Q: The target is a C-X-C motif chemokine from cartilaginous fish (Chondrichthyes): MDSKLTVTVLALLALYVASTRAASIGSAGGSLRCQCVKTMSEFINPKFMKNIEIVPSGPHCSNAEIIVTLKSTNRVCLDPQAPWVKRIINRVMNGANAEGH

The starting nanobody, numbered sequentially along its chain, is: QVQLQESGGGLVQPGGSLRLSCAASGFPFRIFPMSWVRQAPGEGREWVSYISSNGDETYYADSVKGRFTIARDNVKNTLYLLMDSLKSDDTAVYYCARHKQPDEPPDPDGNFAVWGQGTQVTVSS

Here is the predicted structure of the unmutated complex.
């Protein structure tokens, strides 16, 4: 069950981990740079989404960041604590594992 | 708190012009299509105009086509309706409305997620 969305998420996670390992030396607290200033919790139907980026918390940002690119090319930050967002994240991660379960 | 607040209504003579504004707050305005909807006294709501999230697509009800112009400013989070060549039939309360989903197509009979309070437009001699 491969998709562009799953591949994009995995690639971004790998890049994020590499970046955090390189940037974690020294003073992390004063140099934090979150991409998301605000988030929204309202449901967005996946049919309007082009891409989902999942950025785990780390030295650059203490919050996990869920960034959606819409088909209109707009980008929007989702609340990681919203139940529907958690369900989408789980669906993407399960697709990436591609096991016979 | 998600809010839409209209302004710019008033009394105008036939043939006159008005510009309505709708200030949006509490949500990412730039990702939602927006519509104007009006309601004349004793009548149901009538969809007037639609604008896509980035402003590239606009649609109008036949009753206002060529006379009204919808516009948006995604920096100021403001929706506009420029009304020219006003007629008595245009007398109504005009509402700013946000669609339920990002990038939804126009739906004149659709339900909207967020409504403003409305602004009265009266066209009379």
């Amino acid at each position: 069950m491969d998709s562009k969305l799953t591949v994009t998420v995995l690639a971004l996670l790998a890049l994020y981990v590499a970046s955090t390992r390189a940037a974690s030396i020294g003073s992390a607290g004063g140099s934090l740079r979150c991409q998301c200033v605000k988030t929204m919790s309202e449901f967005i139907n996946p049919k309007f989404m082009k891409n989902i980026e999942i950025v785990p918390s780390g030295p650059h940002c203490s919050n996990a960041e869920i960034i959606v690119t819409l088909k209109s090319t707009n980008r929007v930050c989702l609340d990681p604590q919203a139940p529907w967002v958690k369900r989408i994240i789980n669906r993407v991660m399960n697709g990436a594992n591609a096991e016979g379960h | 708190q998600v809010q839409l607040q209209e302004s710019g209504g008033g009394l105008v003579q036939p043939g006159g012009s008005l510009r309505l504004s709708c200030a949006a707050s509490g949500f990412p305005f730039r990702i939602f299509p927006m519509s104007w909807v009006r309601q004349a006294p004793g009548e149901g709501r009538e969809w007037v105009s639609y604008i896509s999230s980035n402003g590239d697509e606009t649609y109008y009800a036949d009753s206002v086509k060529g006379r009204f112009t919808i516009a948006r400013d995604n920096v100021k989070n403001t929706l506009y309706l420029l009304m020219d060549s006003l007629k008595s039939d245009d007398t109504a309360v005009y509402y700013c409305a946000r669609h339920k989903q990002p990038d939804e197509p126009p739906d004149p009979d659709g339900n909207f997620a967020v409504w403003g309070q409305g602004t009265q437009v009266t066209v009379s001699s």

A: The structures and binding effects described here may be plausible, but all are computed and none is measured.

Q: What does E104D do in the binder's CDR3 loop?

A: The variant is less likely to bind, by the model. Both Glu104 and the shorter Asp104 only graze the target's Phe48. The neighbouring Asp103 loses its hydrogen bond to the target's Ser72, though that may not be the cause. The starting design remains the baseline.

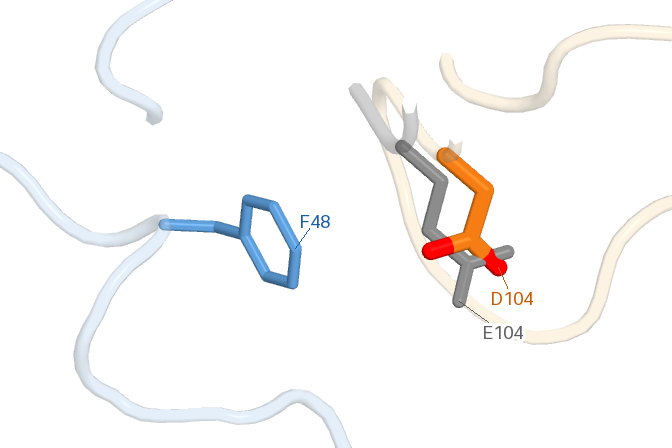
E104D beside the target's Phe48, with the old side chain gray, the new one orange and the target blue. Here and below, any dashes link polar atoms that lie close in one sampled model; the text goes by what most predictions agree on, which may be fewer bonds.

Q: What about R30E+I31S in CDR1?

A: It is far inferior by the score. In the baseline, Arg30 makes backbone hydrogen bonds with the target's Asn74 and Arg75, while Ile31 rests against Leu70, Asn74 and Val76. The variant cannot be placed reliably. Losing a hydrophobic side chain or reversing a charge could each be responsible.

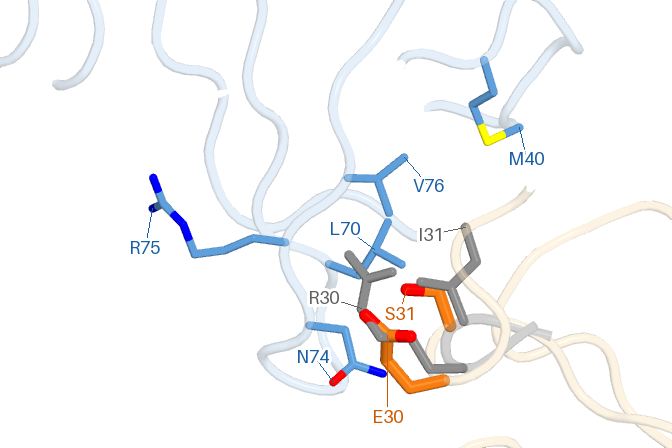
R30E+I31S with the target's Met40, Leu70, Asn74, Arg75 and Val76.

Q: And R30Y alone?

A: By the model, this variant is more likely to bind, and it becomes the baseline. Tyr30 keeps both hydrogen bonds and also lies against the target's Asn74 and Arg75. A neutral ring probably suits the neighbourhood of Arg75 better than another positive charge. The binder's Pro28 now reaches the target's Val76, while Ile31 leaves the target's Asn74.

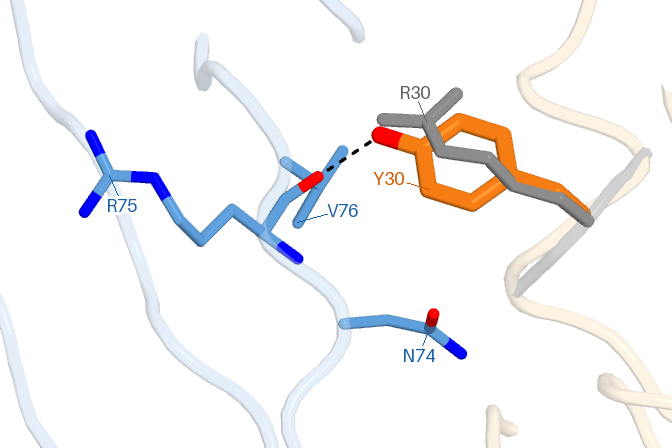
R30Y with the target's Asn74, Arg75 and Val76.

Q: How does Q101S in CDR3 fare?

A: The model makes it much less likely to bind. Gln101 hydrogen-bonds to the target's backbone at Phe43 and Asn45 and touches Ile44, Asn45 and Phe48. Serine is probably too short to do the same, although the variant yields no dependable structure to inspect.

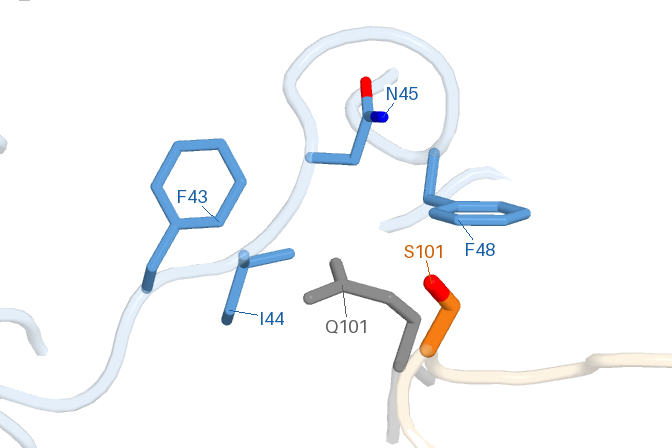
Q101S with the target's Phe43, Ile44, Asn45 and Phe48.

Q: What happens next door with P102I?

A: By the score, it is far inferior. Pro102 sits against the target's hydrophobic Ile44 and Leu70, and with isoleucine the binder's placement becomes uncertain. Since isoleucine is also hydrophobic, proline's compact shape or its restraint on the loop seems to matter.

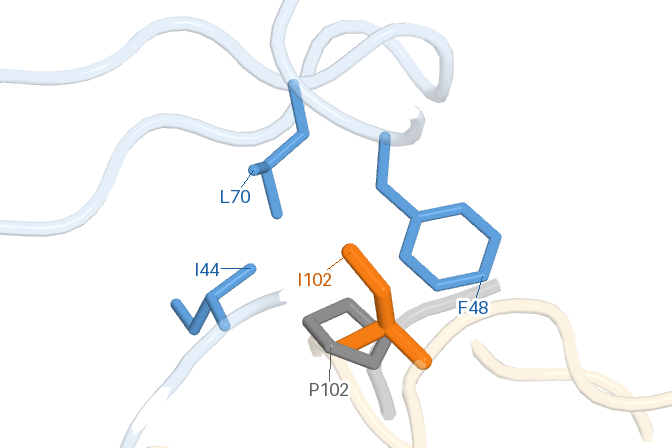
P102I with the target's Ile44, Phe48 and Leu70.

Q: How about P28S+Y30R in CDR1?

A: This pair is much less likely to bind, by the model. Pro28 touches the target's Met40 and Val76, whereas Ser28 finds no lasting partner. Arg30 keeps only the hydrogen bond to the backbone of the target's Arg75. Both positions lose contact, so both may contribute.

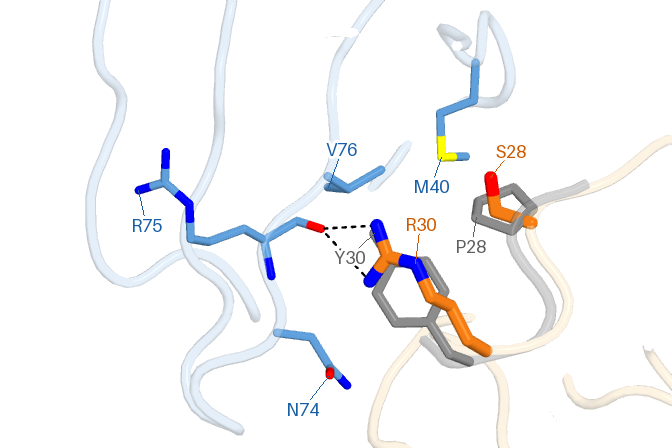
P28S+Y30R with the target's Met40, Asn74, Arg75 and Val76.

Q: What comes of I31F+P102M, spanning CDR1 and CDR3?

A: The result is far inferior by the score, with no trustworthy arrangement of the complex. The binder's Ile31 and Pro102 both meet the target's Leu70, with Val76 and Ile44 as their other respective partners. Larger side chains may crowd this shared patch, but their separate effects are unknown.

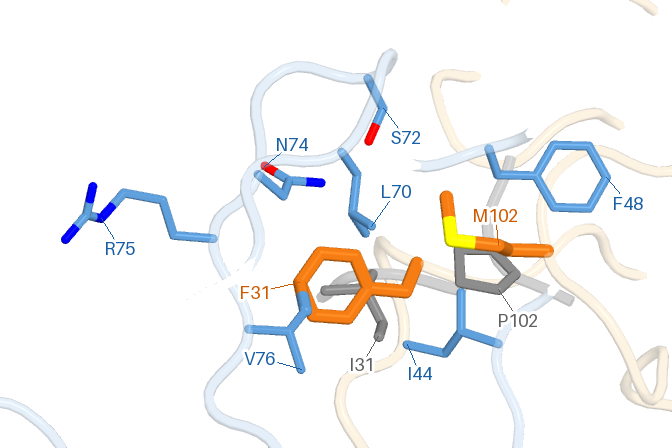
I31F+P102M with target residues including Ile44, Phe48, Leu70 and Val76.

Q: And P28F+F112Y, in the same two loops?

A: It is superior by the score, and both mutations join Tyr30 in the baseline. Phe28 retains proline's contacts with the target's Met40 and Val76 and extends to Lys38 and Thr39. The binder's Ile31 also reaches Met40. Position 112 has no stable target contact with either side chain, so the broad ring at 28 is the likelier cause, though no variant isolates it.

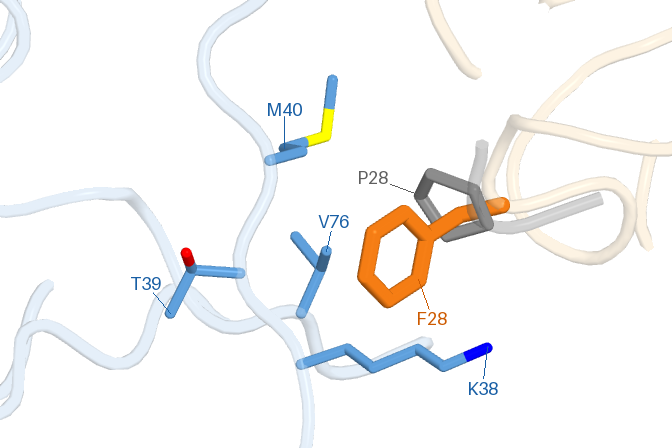
P28F with the target's Lys38, Thr39, Met40 and Val76.

Q: What does P33A+S52N do in CDR1 and CDR2?

A: The model finds it more likely to bind, so both mutations are carried into the baseline. Neither position holds on to the target before or after. Elsewhere, Pro102 gains contact with the target's Phe48, and Asp103 loses its hydrogen bonds and packing with the target's Ser72. The loops may settle differently, but the contacts do not clearly explain the gain.

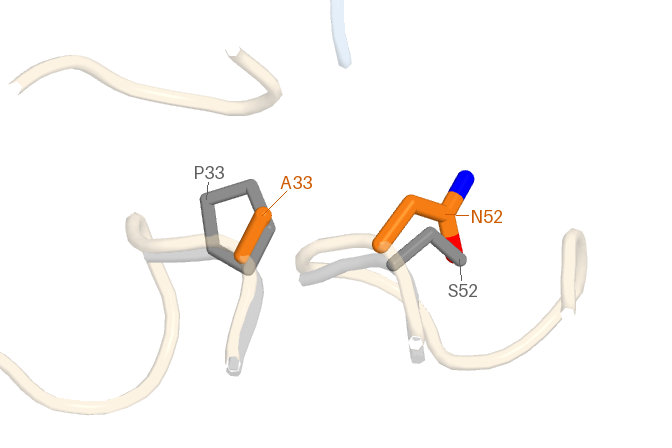
P33A+S52N, with no target residue close enough to be drawn.

Q: What about S53Y+N54E in CDR2?

A: By the model, it is much less likely to bind. Ser53 and Asn54 both hydrogen-bond to the target's Asn74, and Asn54 also bonds to the backbone of its Ser72. Tyr53 merely leans on Ser72, Glu54 has no persistent contact, and the binder's Tyr30 loses its backbone bond to Asn74. Small polar side chains appear to fit this network better.

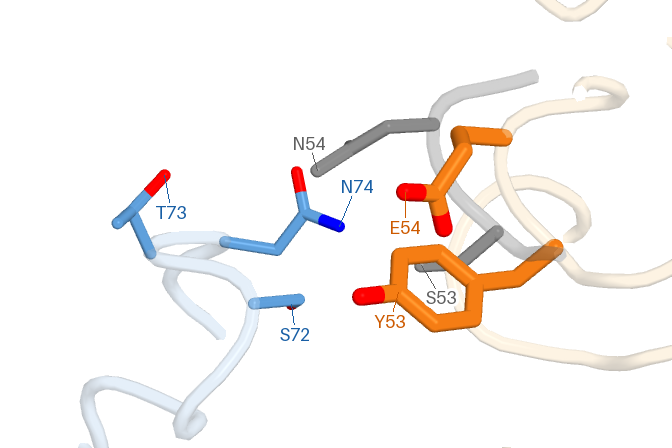
S53Y+N54E with the target's Ser72, Thr73 and Asn74.

Q: How does F28L+Y30W in CDR1 compare?

A: It is far inferior to the baseline by the score. On the target, Leu28 keeps Met40 but gives up Lys38, Thr39 and Val76, while Trp30 keeps Asn74 but loses Arg75. Leucine may cover too little surface, and tryptophan may lack the shape or hydroxyl that suits tyrosine here.

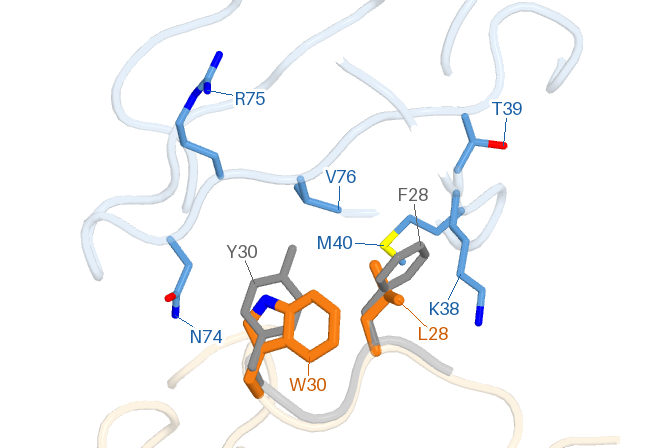
F28L+Y30W with target residues including Lys38, Met40, Asn74 and Arg75.

Q: And N54K+Q101S, across CDR2 and CDR3?

A: This variant is much less likely to bind, by the model. Lys54 trades hydrogen bonds with the target's Ser72 and Asn74 for one with Thr73. Ser101 still touches the target's Phe48 but loses Ile44 and the backbone bonds to Phe43 and Asn45. The binder's Asp103 regains a bond to Ser72. Q101S is already costly alone, so lysine's share is unclear.

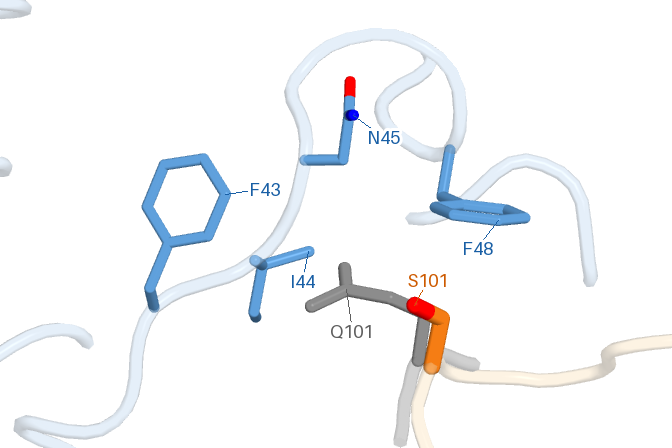
Q101S with the target's Phe43, Ile44, Asn45 and Phe48.

Q: What is the effect of S53H+N54L?

A: The score ranks it far inferior. His53 rests on the target's Ser72 instead of bonding to Asn74, and Leu54, whose side chain cannot hydrogen-bond, disengages. The binder's Tyr30 loses its bond to Asn74 and its packing against the target's Arg75, although Ile31 picks up Asn74. Disruption of the polar network is again a likely reason.

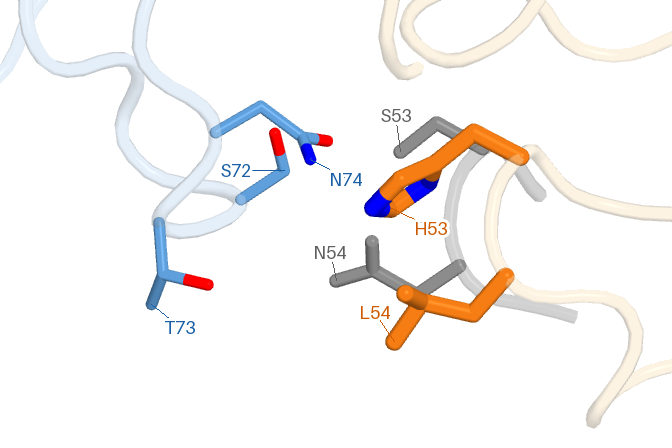
S53H+N54L with the target's Ser72, Thr73 and Asn74.

Q: How does I31L+E104R turn out?

A: It is much less likely to bind, according to the model. Leu31 keeps the target's Met40 and Val76 but exchanges Leu70 for Asn74. Arg104, like glutamate, only brushes the target's Phe48. The binder's Gln101 and Pro102 lose the target's Ile44 and Phe48, respectively. Isoleucine's branching may matter, but so may the charge reversal.

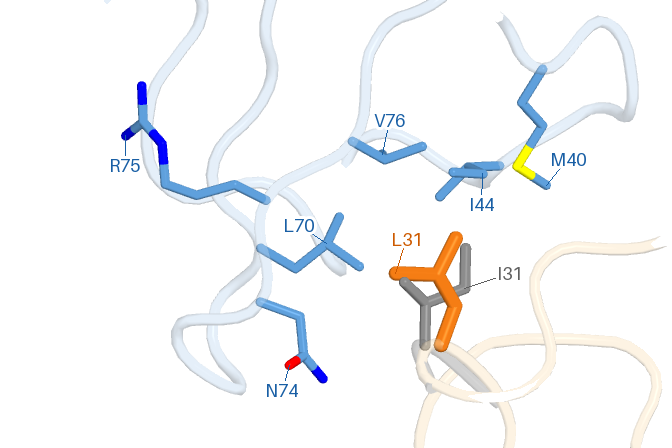
I31L with target residues including Met40, Leu70, Asn74 and Val76.

Q: What about Y30Q+Q101N?

A: By the score, this pair is far inferior. Gln30 gives up tyrosine's bonds and only skims the target's Asn74. Asn101 keeps the target's Asn45 and Phe48 but loses Phe43 and Ile44, probably because it is one carbon shorter. The binder's Asn54 also loses its bond to Asn74, and new contacts from its Ile31 to Asn74 and Glu104 to Phe48 do not compensate.

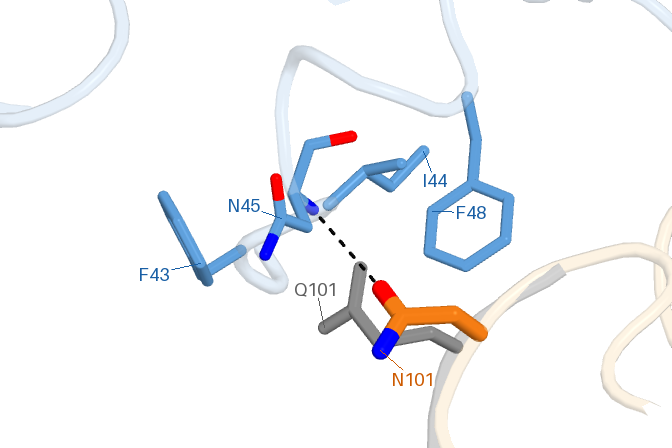
Q101N with the target's Phe43, Ile44, Asn45 and Phe48.

Q: And K100R in CDR3?

A: It is about as likely to bind as the baseline, by the model, and Lys100 stays. Both positive side chains make only glancing contact with the target's Glu42, which may explain why the swap matters so little.

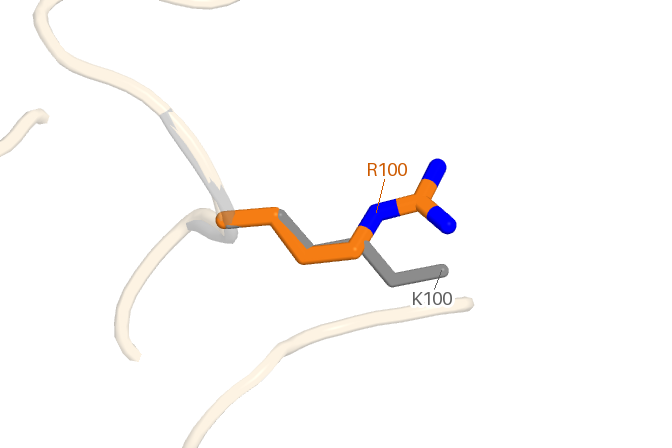
K100R, with no target residue close enough to be drawn.

Q: Which design is best overall?

A: The one carrying P28F+R30Y+P33A+S52N+F112Y is far superior to the start by the score, and its interface is predicted with confidence. Its sequence is: QVQLQESGGGLVQPGGSLRLSCAASGFFFYIFAMSWVRQAPGEGREWVSYINSNGDETYYADSVKGRFTIARDNVKNTLYLLMDSLKSDDTAVYYCARHKQPDEPPDPDGNYAVWGQGTQVTVSS

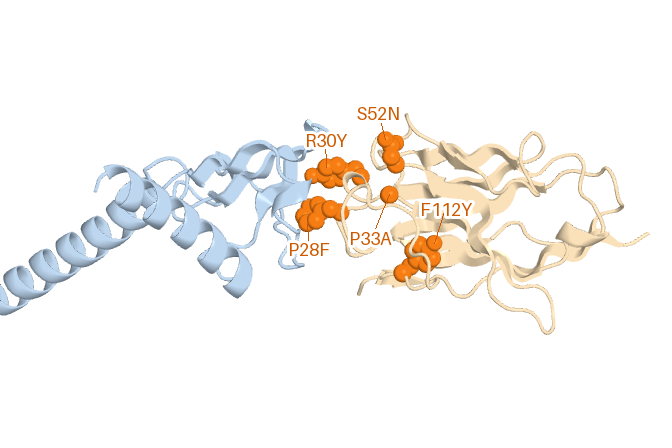
The final complex, with the target pale blue, the binder pale orange and the mutated side chains as orange spheres.

Q: What does this target want from a binder?

A: In CDR1, the predictions favor Phe28 spread over the target's Lys38, Thr39, Met40 and Val76, Tyr30 along its Asn74 and Arg75, and Ile31 against its Met40, Leu70 and Val76. In CDR2, they favor small, polar Ser53 and Asn54 bonding around the target's Ser72 and Asn74. In CDR3, Gln101 has the length to reach the target's backbone at Phe43 and Asn45, and compact Pro102 fits its Ile44, Phe48 and Leu70. The binder's Arg98 forms a salt bridge with the target's Glu42, though no variant tests it. Ala33 and Asn52 are favored as a pair, apparently indirectly.

The predictions disfavor shortening Gln101 or replacing Pro102 with a larger hydrophobic residue. On the weaker evidence of paired mutations, they also disfavor replacing Phe28, Tyr30 or Ile31, even with similar residues, and putting bulky or charged side chains at binder positions 53 and 54.